# Refining a minibinder against an Afipia DUF982 protein

The target is a DUF982 domain-containing protein from Afipia.

Target sequence: MPWNSRFIKPIVPAKGRPIATLKDALDYISALPPSEQSAITQEIADAVEMAARGSGPLRPTEACMVRLVHGPIAIADEAPAEQPVTVRRGRPS

Starting binder sequence: MTIQDLIDFYKFIVSRAEERGESEEDRAGIRFLLEIFEIMAREFSAKNDKFSELFEEFIKQVRSGDGEAALRAADKLVKAMENQ

Predicted starting complex, target first:
Amino acid sequence: MPWNSRFIKPIVPAKGRPIATLKDALDYISALPPSEQSAITQEIADAVEMAARGSGPLRPTEACMVRLVHGPIAIADEAPAEQPVTVRRGRPS
Amino acid sequence: MTIQDLIDFYKFIVSRAEERGESEEDRAGIRFLLEIFEIMAREFSAKNDKFSELFEEFIKQVRSGDGEAALRAADKLVKAMENQ
């Protein structure tokens, strides 16, 4: 039952129900208003779907959801943005 | 979480980066994933300090953007941890 896979600890948003499963995570992301949708929310949704299909790891997906839900304050304080944003397996042409 | 879970997350990030364009929006999505990856990698390294040099090499190659080099560094790390 991959959509019912549970996080170690439910993620509790400021508004709405606790996020305890991968299904809850996707429901949370899908319910965000358009002004809050972004490439970041899309990547997190893709990670949730991959985990639900058994093709992606659950714990990193949980960490993404924690950062998404609690992140405006925590991300700003903890994330010095000096890392490269491009990742290649080989030389791009 | 296992070391393989961390490596699988990196492989996911690489595959997403290969599918995305170079717009600011696409780059922000990949940056977010890499920031989560590095936080988790640092936490894992702190709990496995006898492998700290191999973890630093892994993180260095991830930062370089060379996915093949990063995966080679990851393989060395896994093999070292298995031989302990």

Every structure and outcome here comes from computational prediction, and none has been measured in the lab.

## Round 1: Arg16Gln, Arg31His, Met40Leu

Swapping Arg16Gln, Arg31His and Met40Leu into the binder gives a large predicted loss. In the starting design, Arg16 forms salt bridges with target Glu43 and Asp46, Arg31 rests against target Val85, and Met40 covers target Pro60 and Ala63. The variant cannot be placed reliably on the target, so it is unclear which change matters. The starting design remains the parent sequence, the one on which new swaps are made.

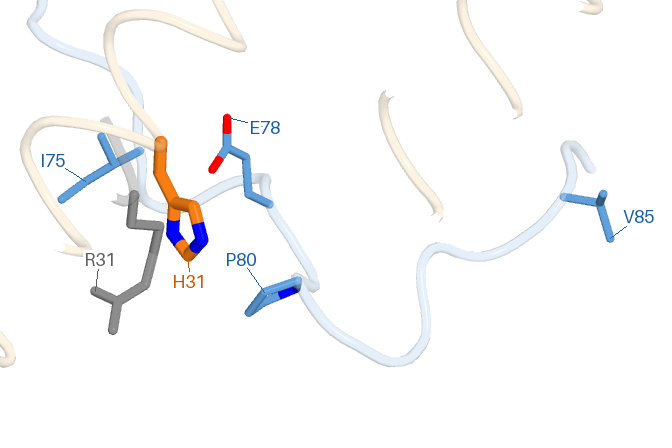
Arg31His near target Ile75, Glu78, Pro80 and Val85, with the old side chain gray, the new one orange and target residues blue. Throughout, dashed lines are the polar contacts of just the one model drawn; only those that persist from model to model count as bonds in the text.

## Round 2: Phe9Tyr, Arg16Asn

Phe9Tyr with Arg16Asn is expected to hurt badly. Binder Phe9 lies against target Pro60 and Cys64, a largely nonpolar patch where tyrosine's hydroxyl may lack a partner. Asparagine, short and neutral, cannot reproduce the Arg16 salt bridges. No dependable complex emerges to check either idea.

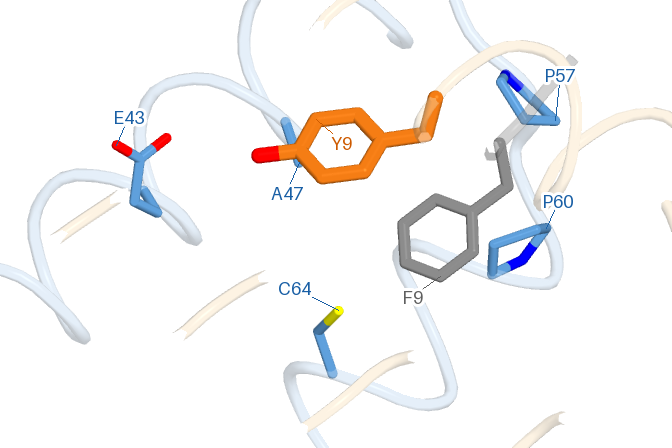
Phe9Tyr, overlaid on the parent's pose, near target Ala47, Pro57, Pro60 and Cys64.

## Round 3: Asp5Glu, Phe9Tyr, Met40Asp

With Asp5Glu, Phe9Tyr and Met40Asp, predicted binding is sharply reduced. Binder Asp5 normally sits against target Pro57, while Phe9 and Met40 share target Pro60. Bringing a hydroxyl and a charge to that nonpolar ring could be costly, though the variant's placement is too uncertain to tell.

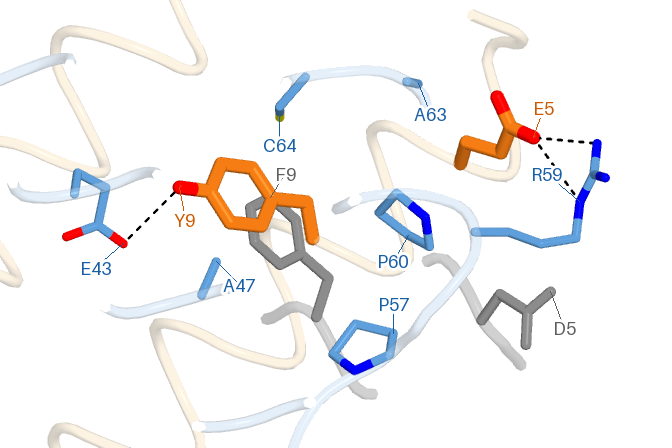
Phe9Tyr and Asp5Glu around target Pro57, Arg59, Pro60 and Cys64.

## Round 4: Arg16Ser, Arg20Lys

Arg16Ser and Arg20Lys produce a large predicted loss. In the parent sequence, both arginines pair with target Glu43 and Asp46. Ser16 makes a hydrogen bond and Lys20 a salt bridge to Glu43, but neither holds Asp46. The binder also shifts, losing contacts from its Val14, Glu18 and Arg27 to the target's tail. Arginine's broad, branched tip may span the two acids better than these replacements do.

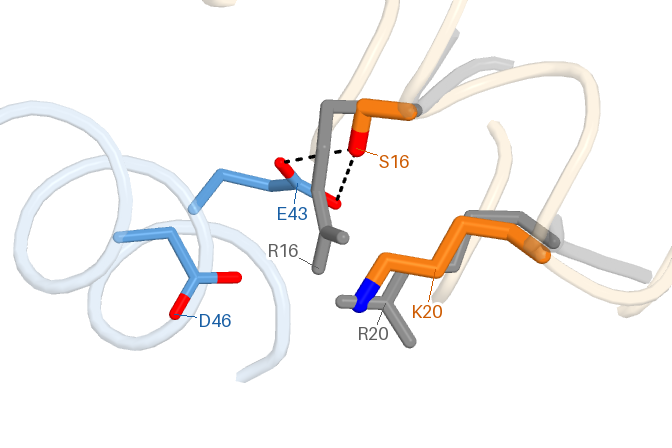
Arg20Lys and Arg16Ser beside target Glu43 and Asp46, with the old binder overlaid on the new pose.

## Round 5: Asp5Leu, Phe32Met, Arg63Gln

Predicted binding falls steeply with Asp5Leu, Phe32Met and Arg63Gln. Binder Phe32 nestles among target Ile40, Ile44, Cys64 and Arg67, whereas Asp5 meets target Pro57 and Arg63 only grazes target Pro84. That makes the lost aromatic ring a plausible culprit, but the swaps come together and yield no trustworthy complex.

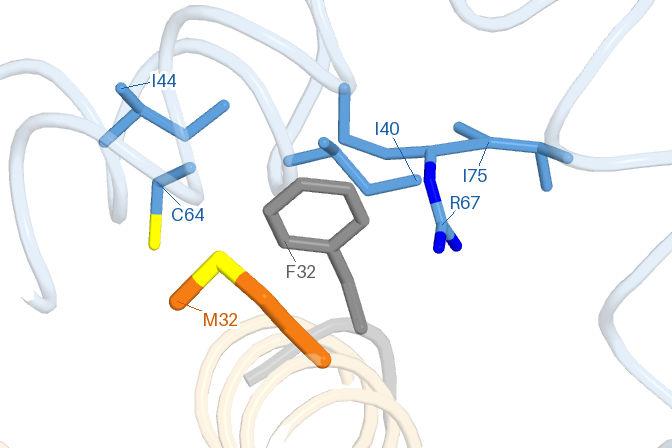
Phe32Met, overlaid on the parent's pose, among target Ile40, Ile44, Cys64 and Arg67.

## Round 6: Arg16Ile, Glu22Ser

Arg16Ile plus Glu22Ser is expected to hurt severely. Binder Glu22 sits in a loop without lasting target contact. At position 16, isoleucine offers target Glu43 and Asp46 neither a charge nor a side-chain hydrogen bond, which may be why the binder finds no clear resting place.

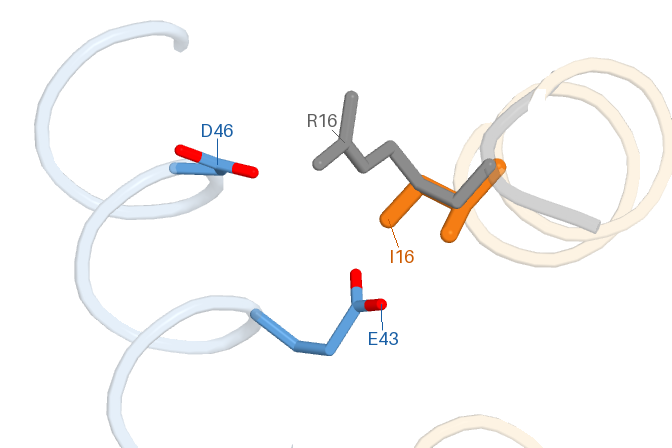
Arg16Ile beside target Glu43 and Asp46.

## Round 7: Arg16Gln, Arg31His, Arg63Lys

Arg16Gln, Arg31His and Arg63Lys give a predicted gain, and all three enter the parent sequence. Gln16 replaces the salt bridges with hydrogen bonds to both target Glu43 and Asp46, and still leans on Glu43. His31 and Lys63 make no persistent target contact. The binder shifts, and its Val14, Glu18 and Arg27 release target Val87, Arg89 and Val85, respectively.

Position 16 apparently can do without a charge, and those tail contacts seem dispensable. Round 1 shares two of these swaps, so the contrast points to keeping Met40, adding Lys63, or both.

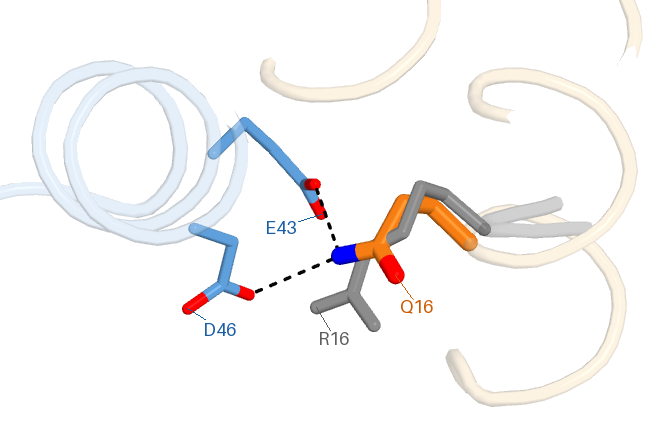
Arg16Gln beside target Glu43 and Asp46.

## Round 8: Ile30Val, Phe32Val, Ile39Ala

Ile30Val, Phe32Val and Ile39Ala bring a large predicted loss against the new parent sequence. Both binder isoleucines only brush the target, but Phe32 contacts target Ile40, Ile44, Cys64, Arg67 and now Ile73. Val32 reaches just Ile40 and Glu43, and the binder docks differently. Valine is probably too small to bridge the target's helices.

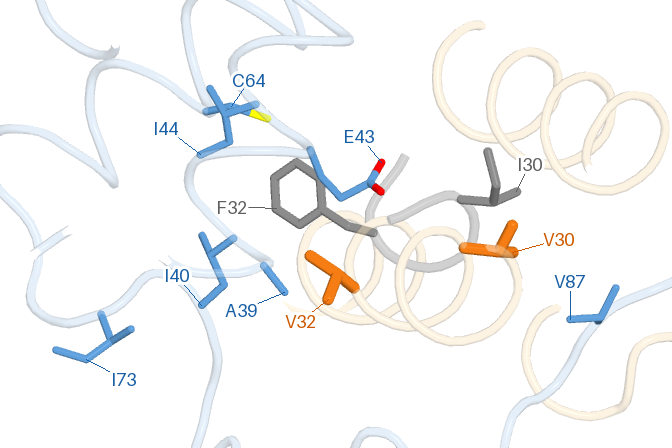
Phe32Val and Ile30Val near target Ile40, Glu43, Ile44 and Cys64.

## Round 9: Ala28Leu, Phe32Lys

Ala28Leu and Phe32Lys leave predicted binding greatly reduced. Of the ring's former partners, Lys32 keeps only target Ile40, and binder position 28 trades a faint touch on Ile40 for one on target Ala39. The binder slides, moving its Asp5 from target Pro57 to Pro60. A flexible, charged chain seems a poor match for this mostly hydrophobic site.

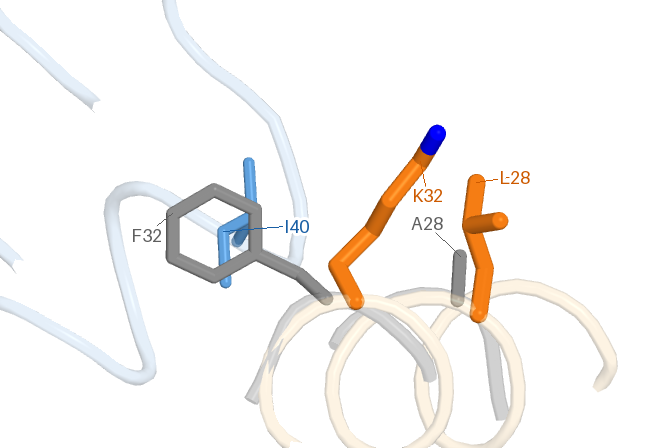
Phe32Lys and Ala28Leu near target Ile40, with the old binder overlaid on the new pose.

## Round 10: Gln16Met, Glu24Gln, Leu33Met

Gln16Met, Glu24Gln and Leu33Met are expected to hurt a great deal. Methionine is close to glutamine in size but cannot donate hydrogen bonds to target Glu43 and Asp46. Binder Leu33 also rests on Glu43, while Glu24 only skims target Glu82. Disruption around Glu43 is a reasonable guess, since the variant has no reliable arrangement to inspect.

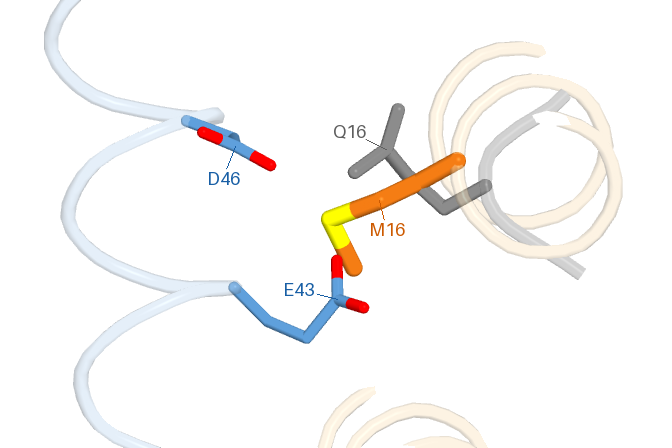
Gln16Met, overlaid on the parent's pose, beside target Glu43 and Asp46.

## Round 11: Asp5Phe, Arg20Asn

Combining Asp5Phe and Arg20Asn causes a large predicted loss. The first puts a bulky ring where a small acid meets target Pro57, and the second removes the charge that pairs with target Glu43 and Asp46. Either could explain why the complex is no longer well defined.

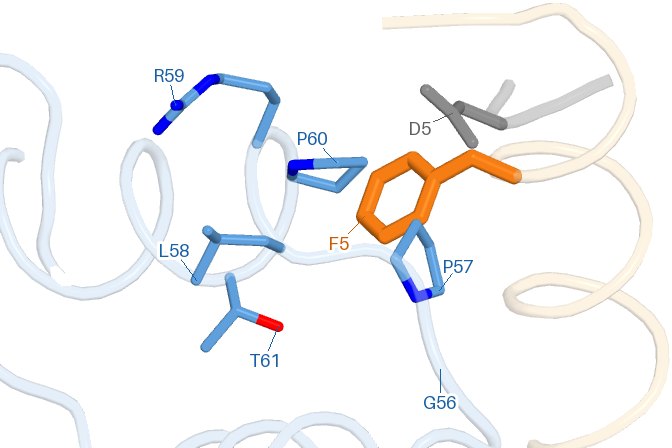
Asp5Phe, overlaid on the parent's pose, near target Pro57, Arg59 and Pro60.

## Round 12: Arg20Asp, Phe32Met

Predicted binding is strongly reduced by Arg20Asp and Phe32Met. Aspartate could repel target Glu43 and Asp46, the acids that Arg20 attracts, while methionine removes the flat ring between the target's helices. The binder's position is unresolved, and the two effects cannot be separated.

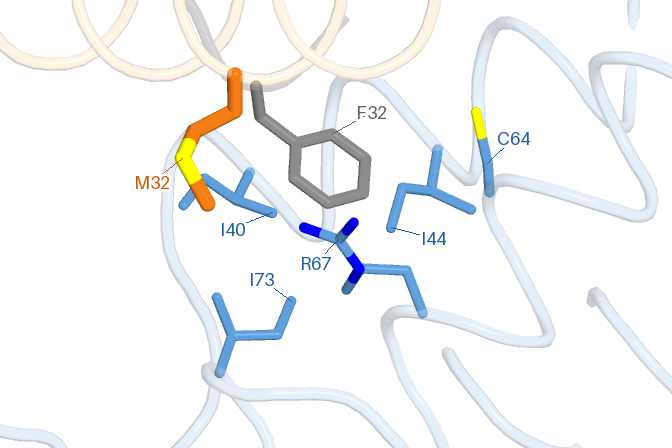
Phe32Met, overlaid on the parent's pose, among target Ile40, Ile44, Cys64, Arg67 and Ile73.

## Round 13: Ala28Val, Ile30Asn, Phe32Met

Ala28Val, Ile30Asn and Phe32Met add up to a large predicted loss. Binder positions 28 and 30 have little target contact before or after. Met32 retains only target Ile40, and the binder shifts so that its Asp5 and Asp8 leave target Pro57. The resemblance to round 9 suggests that position 32 depends on shape as well as hydrophobicity.

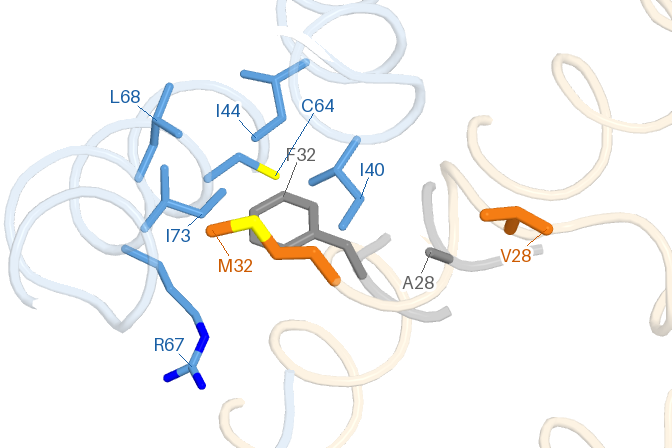
Phe32Met and Ala28Val near target Ile40, Ile44, Cys64 and Arg67.

## Round 14: Glu19Lys, Ile36Thr

With Glu19Lys and Ile36Thr, predicted binding is improved, and both swaps join the parent sequence. Thr36 keeps isoleucine's contacts with target Cys64 and Arg67, adds target Ala63, and hydrogen-bonds to Arg67. That arginine also gains a hydrogen bond with the backbone of binder Phe32 and closer contact with binder Ile39, although binder Gln16 sits less snugly against target Glu43.

Threonine is branched like isoleucine but smaller and carries a hydroxyl, which plausibly suits a nonpolar patch bordered by arginine. Position 19 has no lasting target contact in either form, but its charge reversal could contribute indirectly.

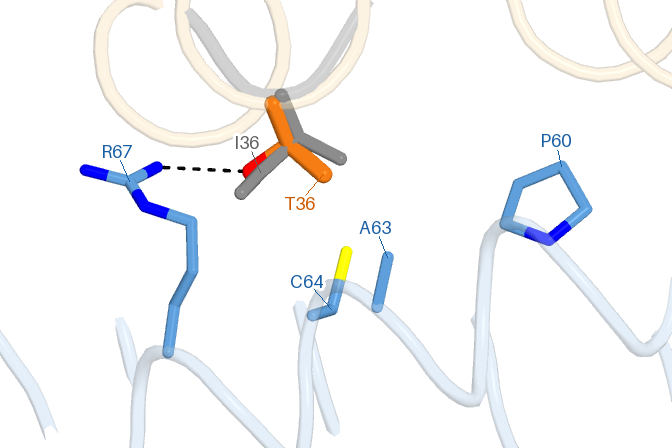
Ile36Thr beside target Pro60, Ala63, Cys64 and Arg67.

## Round 15: Glu22Leu, Glu56Arg, Gln61Lys

Glu22Leu, Glu56Arg and Gln61Lys are expected to hurt badly. None of these binder positions holds the target in the parent sequence, so the contacts do not explain the result. The variant has no convincing placement, perhaps because of changes to its overall charge or fold.

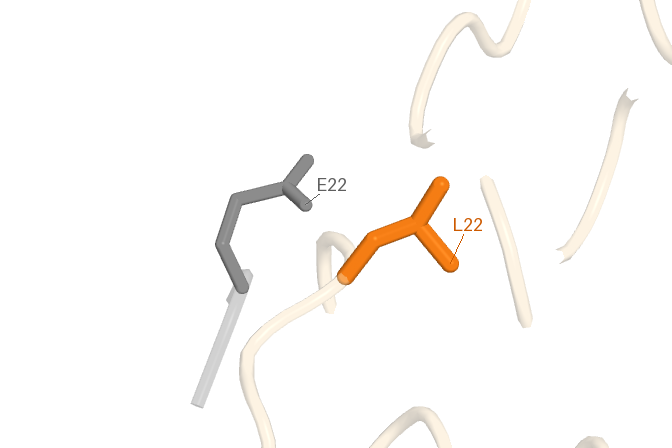
Glu22Leu, with no target residue close enough to be drawn.

## Round 16: Glu25Leu, Asp26Ala, Glu35Gln

Glu25Leu, Asp26Ala and Glu35Gln lead to a large predicted loss. Leu25 still touches target Ala39 but loses glutamate's hydrogen bond to its backbone, and Ala26 gives up a glancing contact with the same residue. Gln35 turns a salt bridge with target Arg67 into a hydrogen bond. Contacts near the binder's N-terminus also rearrange. The polar links at 25 and 35 may both matter, though neither is tested alone.

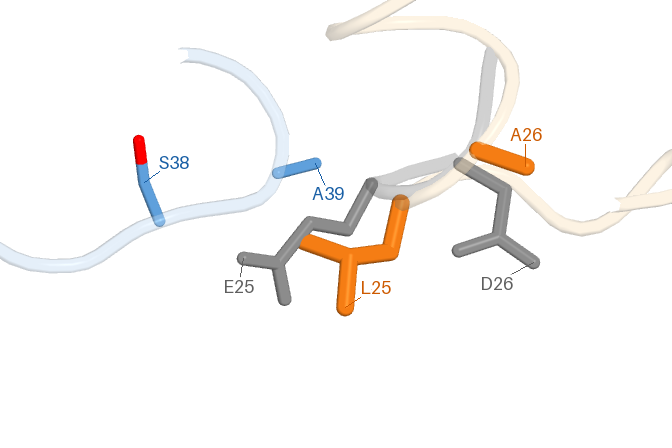
Glu25Leu and Asp26Ala near target Ser38 and Ala39.

## The best design

The best design is the parent sequence from round 14, carrying Arg16Gln, Glu19Lys, Arg31His, Ile36Thr and Arg63Lys. It shows a large predicted gain over the start, and its interface is modelled with confidence.

Final binder sequence: MTIQDLIDFYKFIVSQAEKRGESEEDRAGIHFLLETFEIMAREFSAKNDKFSELFEEFIKQVKSGDGEAALRAADKLVKAMENQ

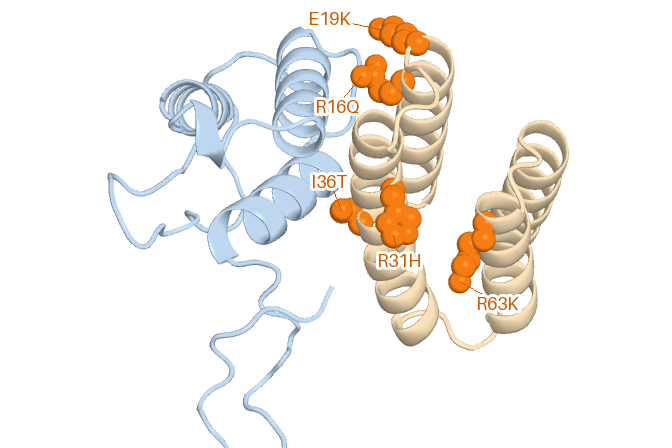
The final complex, with the target pale blue, the binder pale orange and side chains that differ from the start as orange spheres.

## What this target wants from a binder

The predictions favor a hydrophobic center laid across the target's helices. Binder Phe32 fills the site formed by target Ile40, Ile44, Cys64 and Arg67. Binder Phe9 and Met40 cover the area around target Pro60, and Phe12, never swapped, rests on target Asp46, Ala47 and Met50. At one edge, binder Asp5 and Asp8 meet target Pro57.

Around that center, the favored side chains are polar. Binder Gln16 and Arg20 each engage both target Glu43 and Asp46. Binder Glu35 and Thr36 offer target Arg67 a negative charge and a hydroxyl, and binder Glu25 hydrogen-bonds to the backbone of target Ala39. Gripping the target's tail appears unnecessary.

The predictions argue against smaller or flexible replacements for Phe32, short or nonpolar residues at 16, giving up Arg20, and added polarity at 9 or 40. Swaps away from the interface are not automatically safe either. Because every round combines swaps, each of these preferences remains an inference.